Researcher: An arginine on a strand of the target, a bacterial 8-oxo-dGTP diphosphatase, draws a cluster of acidic side chains from the starting minibinder.

The target sequence is: MNPVKKVYAYVVRYVEGEPQILTLQPLENLSDLRVPRRILKNQEDTYSSVLQEVKDQTGIEEFEDMTFVTDDLWKSEDGNLYHRFFYRLVTADESGEVSDSDDFHMQWISREEQVPFQEGYGDYISRVF

The starting binder is: QFVTKEEEDEMYRLFDKYDDEFLEGVFEEALERFLSEEQYERNKEDLEDFLEDGSISQGLFFLVQQPGAVPAEEFIEFFEEYAAEQ

Backbone model:
Amino acid sequence: MNPVKKVYAYVVRYVEGEPQILTLQPLENLSDLRVPRRILKNQEDTYSSVLQEVKDQTGIEEFEDMTFVTDDLWKSEDGNLYHRFFYRLVTADESGEVSDSDDFHMQWISREEQVPFQEGYGDYISRVF
Amino acid sequence: QFVTKEEEDEMYRLFDKYDDEFLEGVFEEALERFLSEEQYERNKEDLEDFLEDGSISQGLFFLVQQPGAVPAEEFIEFFEEYAAEQ
Repeated sequence: MNPVKKVYAYVVRYVEGEPQILTLQPLENLSDLRVPRRILKNQEDTYSSVLQEVKDQTGIEEFEDMTFVTDDLWKSEDGNLYHRFFYRLVTADESGEVSDSDDFHMQWISREEQVPFQEGYGDYISRVF
Repeated sequence: QFVTKEEEDEMYRLFDKYDDEFLEGVFEEALERFLSEEQYERNKEDLEDFLEDGSISQGLFFLVQQPGAVPAEEFIEFFEEYAAEQ
């Protein structure tokens, strides 16, 4: 049985030399935070998939840097098996606001902010702050 | 692990008989029948991705692959009943 491939994006900006990460808060329940993610399509590599997802979710298309953080085999609380790929994407847009979508409130979170992430989303965030 | 090779082969054989539009109907009905509201909400975006990008067979397998998922035998029975009703 083949694990489902899933990509995650830690979108980072620097303000006065300090990193901030873009987060998505579901509007319906104001639940814990997410980051951009997508199930990998068969014909796409992980690099192309994560770029497209960030563009679709946030409108951000241009990055100063993009690095592969890590991958793992991960089992969700529901028992579903994933092969996860995590990317760090650095945007040059220090002053740009990201507009909310119909489903999410978008916000930049600093390292000092103690914020809860939904299951799995924050697992490697310490590698990008 | 929770799906035998024989069950996997049977599911793919069933999926090959129908177009994506039909399989989307099966998937939507299976979500309603087999997932709790909590399971659906935790997986909502992944489930929606399966519908949007035409990887619906992968989505149907997702429902049966793991511990706590619908058993493959039960899913196959459901699929056959759904198809017979169309």

How do they meet?

Modeller: All structures and binding effects here are computed predictions, not laboratory measurements. That arginine, R37, forms salt bridges with E45, D46 and D49 on the binder's third helix. The binder's F50 rests on target V4 and I39, and its fourth helix reaches target M1, N80 and Y82. Each variant is compared with the reference, the best design so far.

Researcher: Binder P67, in the fourth helix, only grazes target D78 and G79. What does P67L do?

Modeller: Predicted affinity rises, and this becomes the reference. Leucine merely brushes target N80, but hydrogen bonds appear from binder E8, N43 and E45 to target N2, N80 and Y121, respectively. Binder D46 and D49 lose some contacts around target R37 and I39. Replacing a proline may relax the helix and let the binder settle differently.

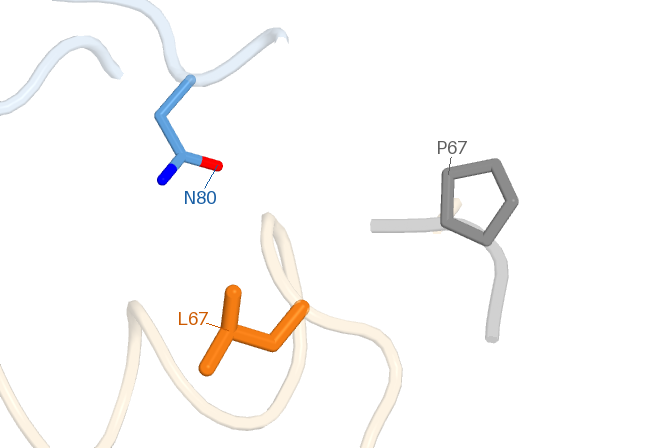
P67L near target N80, with the old binder laid onto the new pose, the old side chain gray, the new one orange and target residues blue. Dashes in these pictures mark polar contacts in a single prediction; the discussion ignores those that don't recur across predictions.

Researcher: Binder Q58, also in the fourth helix, hydrogen-bonds to the backbone of target L40. How does Q58E fare?

Modeller: The modelled interface deteriorates, so glutamine stays. Glutamate lies against target N42, while binder D53, S55 and S57 lose hydrogen bonds to target I39, L40 and N42. Unlike glutamine, its side chain cannot donate a hydrogen bond, which may unsettle this arrangement.

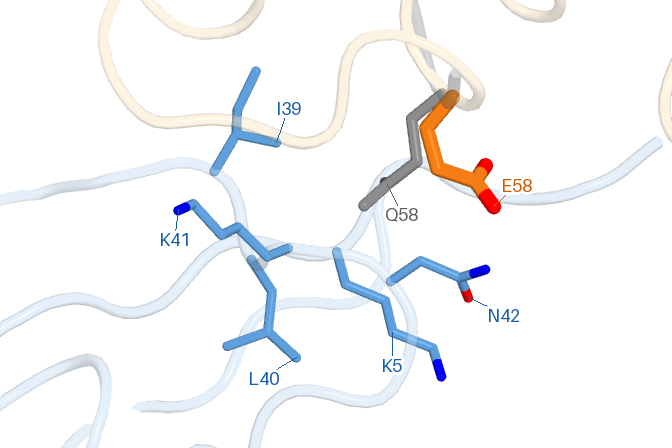
Q58E with target K5, I39, L40, K41 and N42.

Researcher: Binder F62, further along that helix, sits against target V4 and N80. What about F62L?

Modeller: Predicted affinity falls sharply, and the binder has no reliable placement. Leucine is hydrophobic too, but may lack the broad, flat surface this spot needs.

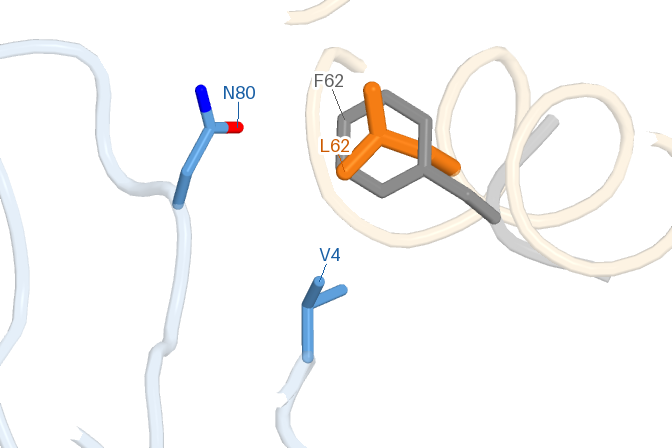
F62L beside target V4 and N80.

Researcher: And F62W, with a larger ring facing the same target residues?

Modeller: It is computed to be strongly unfavorable, again with an uncertain binding position. The indole may be too bulky, though there are no dependable contacts to confirm that.

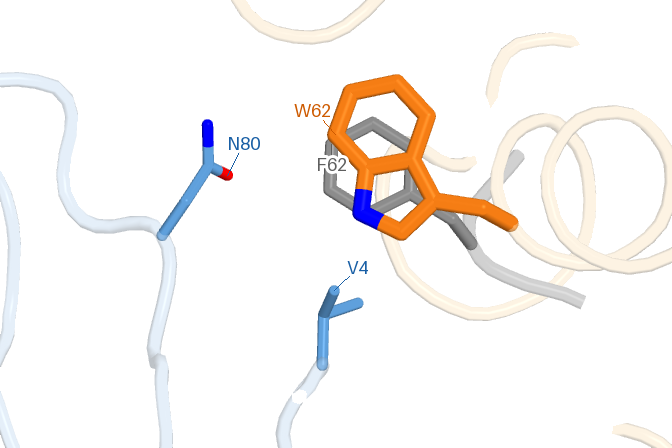
F62W beside target V4 and N80.

Researcher: What does F62H do there?

Modeller: The modelled interface deteriorates badly, and no convincing arrangement emerges. A smaller, polar ring is probably a poor partner for target V4. The reference keeps phenylalanine.

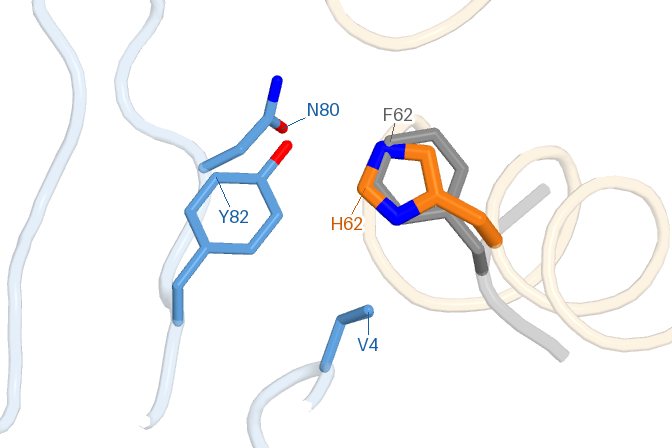
F62H with target V4, N80 and Y82.

Researcher: Binder S55, in the loop before the fourth helix, hydrogen-bonds to the backbone of target L40. What follows from S55A?

Modeller: The modelled interface improves, and alanine joins L67 in the reference. It nestles against target I39, while binder E45 loses its bond to target Y121. A methyl group beside isoleucine may be worth more than a hydroxyl that must shed water to make its bond.

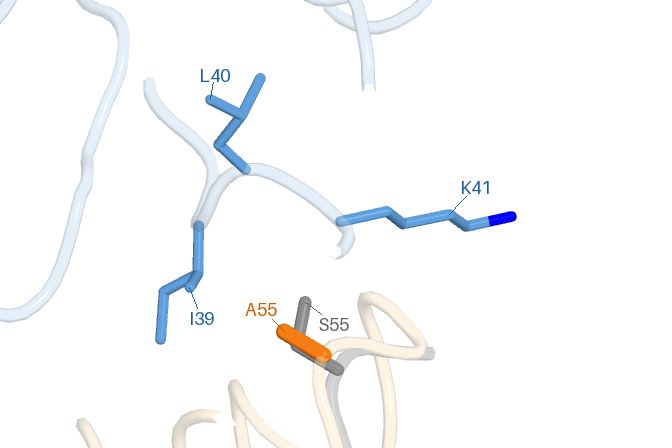
S55A with target I39, L40 and K41.

Researcher: Binder Q65, in the fourth helix, lies against target M1 and N2 and hydrogen-bonds to the side chain and backbone of N2. What about Q65S?

Modeller: Predicted affinity falls steeply. Serine makes no lasting contact, probably because it is too short. Binder E45 also loses its salt bridges to target R34 and R37, and new packing elsewhere does not compensate.

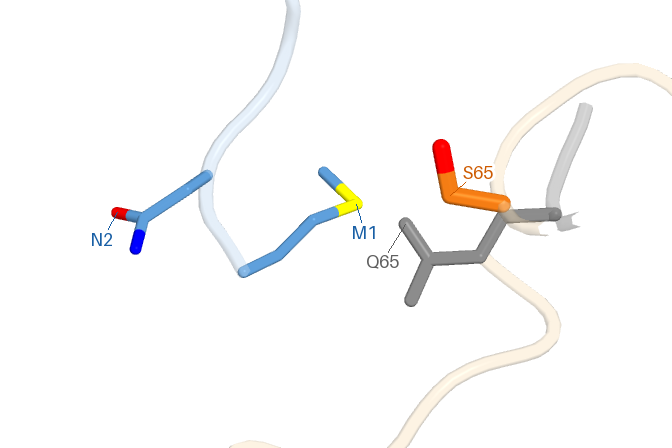
Q65S near target M1 and N2.

Researcher: With A55 in place, binder Q58 hydrogen-bonds to the backbone of target K5 and L40. What does Q58E do in this setting?

Modeller: Here it is computed to be favorable, and it enters the reference. Glutamate packs against target K41 and N42 and bonds to the N42 backbone. Binder D20 gains a salt bridge to K41, binder Y12 bonds to N42, and A55 shifts from target I39 to K41, although a few hydrogen bonds elsewhere go. The two backgrounds differ only at binder position 55, so alanine apparently permits an arrangement that serine does not.

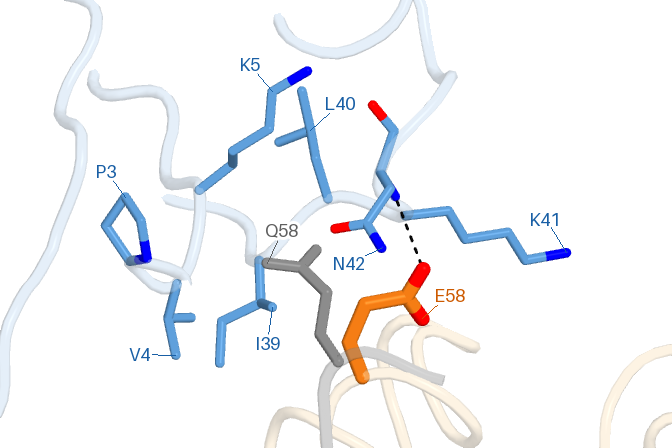
Q58E in the A55 background, with target P3, V4, K5, I39, L40, K41 and N42.

Researcher: Binder Q65 still touches target M1 and N2 and bonds to the N2 backbone. How does Q65N compare?

Modeller: Predicted affinity falls. Asparagine hardly reaches N2, and binder Y12 and D20 lose their links to target N42 and K41. The amide is retained on a shorter stem, so reach seems to matter, as it did with serine.

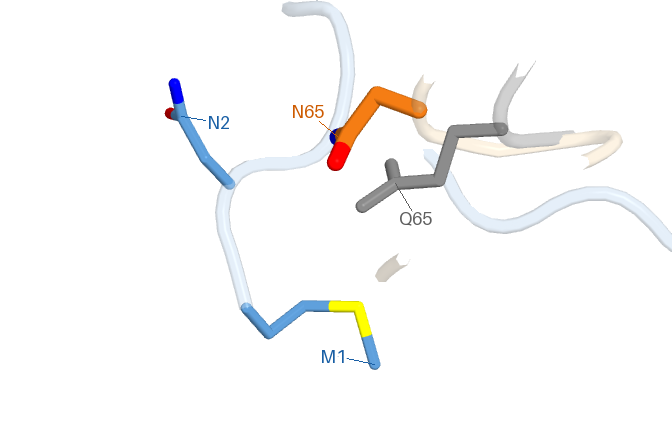
Q65N near target M1 and N2.

Researcher: Binder D49, in the third helix, pairs with target R37 and rests on I39. What happens with D49E?

Modeller: The substitution is computed to be unfavorable. Glutamate keeps both partners and adds a salt bridge to target K6, but binder D46 and A55 lose their packing against target Y82 and K41. The extra length may displace its neighbors enough to outweigh the added charge pair.

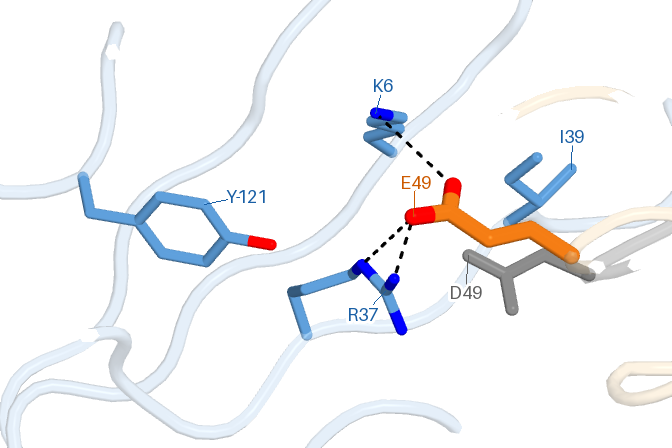
D49E with target K6, R37, I39 and Y121.

Researcher: Binder E8, in the first helix, hydrogen-bonds to target N2. What is the effect of E8I?

Modeller: There is a large fall in predicted affinity. Isoleucine cannot make that bond and finds no stable contact. Binder D20 and E45 also lose salt bridges to target K41 and R34, suggesting a disturbance well beyond the substitution.

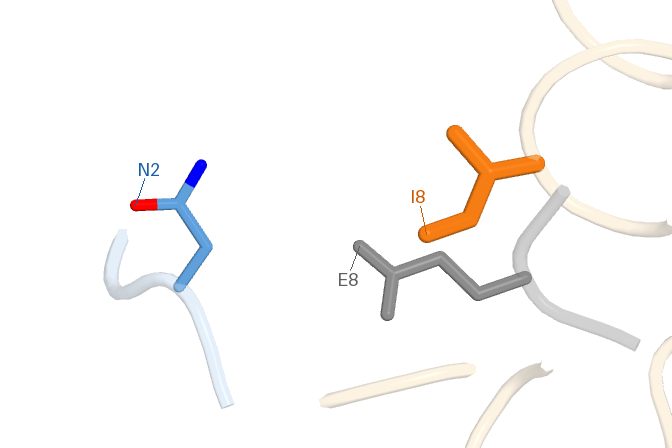
E8I near target N2.

Researcher: Binder N43, in the third helix, hydrogen-bonds to target N80. What about N43E?

Modeller: The modelled interface deteriorates markedly. The bond to N80 survives, but the new carboxylate sits close to target D78. Binder D46 also approaches D78 and loses its salt bridge to target K6. Repulsion between acids is the likely cost.

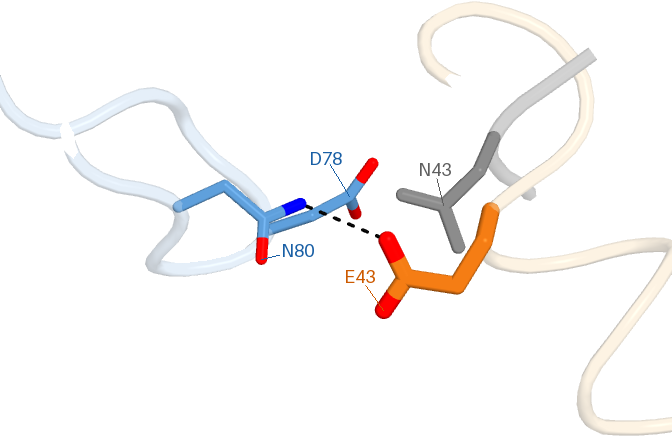
N43E with target D78 and N80.

Researcher: Returning to binder E8 and its bond to target N2, what does E8M do?

Modeller: Predicted affinity falls, though less than with isoleucine. Methionine has no persistent target contact, and binder Y12 loses its bond to target N42. Both results suggest that this position needs a polar tip.

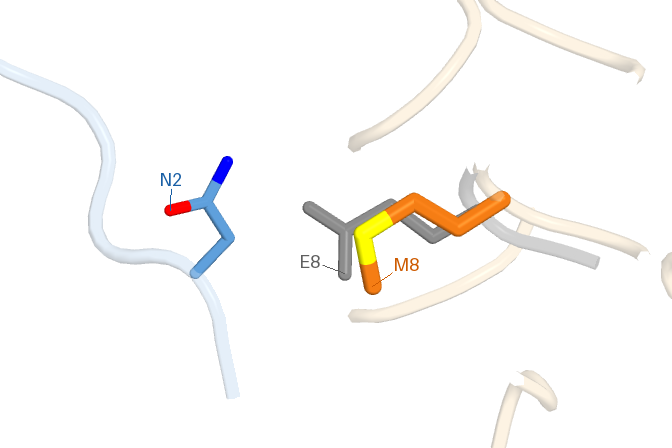
E8M near target N2.

Researcher: Binder E45, in the third helix, forms a salt bridge with target R34 and lies against R37. How does E45Y fare?

Modeller: It is computed to be highly unfavorable. Tyrosine holds no consistent contact, and binder Y12 and F61 lose their contacts with target N42 and N2. Aromatic rings can stack on arginine, but these arginines appear to prefer a negative charge.

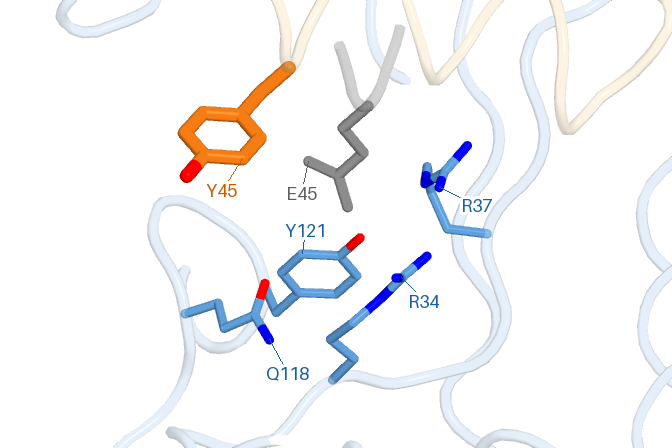
E45Y with target R34, R37, Q118 and Y121.

Researcher: Binder F62 still rests on target V4 and N80. What does F62Y do?

Modeller: Predicted affinity falls a long way. Tyrosine retains that packing and adds a hydrogen bond to N80, so the contacts do not explain the loss. Together with leucine, tryptophan and histidine, it suggests a spot sensitive to both shape and polarity.

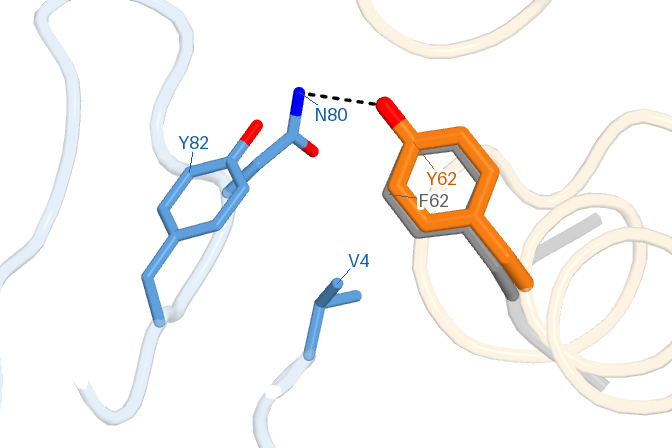
F62Y with target V4, N80 and Y82.

Researcher: Binder R42, in the third helix, lies against target D78. What comes of R42E?

Modeller: The modelled interface deteriorates severely. Glutamate scarcely meets D78, binder D46 moves close to that acid, and salt bridges to target K41 and R34 disappear. Reversing the charge probably removes an attraction and leaves too many acids together.

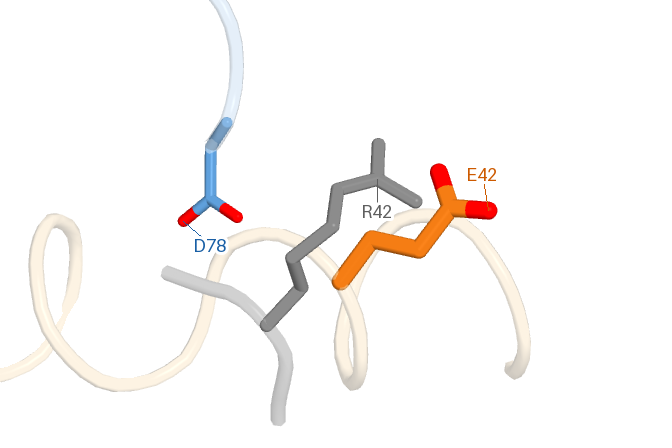
R42E near target D78.

Researcher: Which design is best overall?

Modeller: The one carrying P67L, S55A and Q58E. Its predicted affinity is far above the starting design's, and its interface is modelled with confidence.

Its sequence is: QFVTKEEEDEMYRLFDKYDDEFLEGVFEEALERFLSEEQYERNKEDLEDFLEDGAISEGLFFLVQQLGAVPAEEFIEFFEEYAAEQ

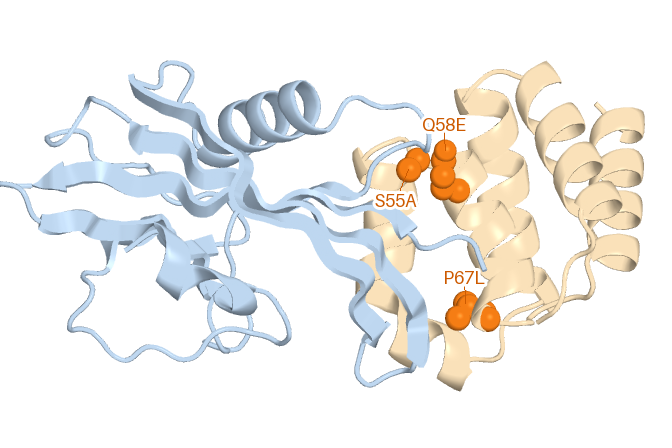
The whole final complex, with the target pale blue, the binder pale orange and side chains that differ from the start as orange spheres.

Researcher: What does this target want from a binder?

Modeller: The predictions favor phenylalanine at binder position 62, against target V4 and N80, with binder F50 covering target V4 and I39, though F50 is untested. They favor acids facing target R34, R37 and K6: binder E45, D46 and the short D49. Target M1 and N2 suit the long polar side chain of binder Q65, with binder E8 also bonding to N2. Near target D78, arginine at binder 42 and neutral asparagine at 43 are preferred. Alanine at binder 55, together with glutamate at 58, suits the target's K41 and N42 loop, and leucine is favored over proline at binder 67.

The predictions argue against adding acids beside target D78, shortening binder Q65, replacing binder E8 or E45 with hydrophobic or aromatic side chains, and exchanging binder F62 even for a close relative.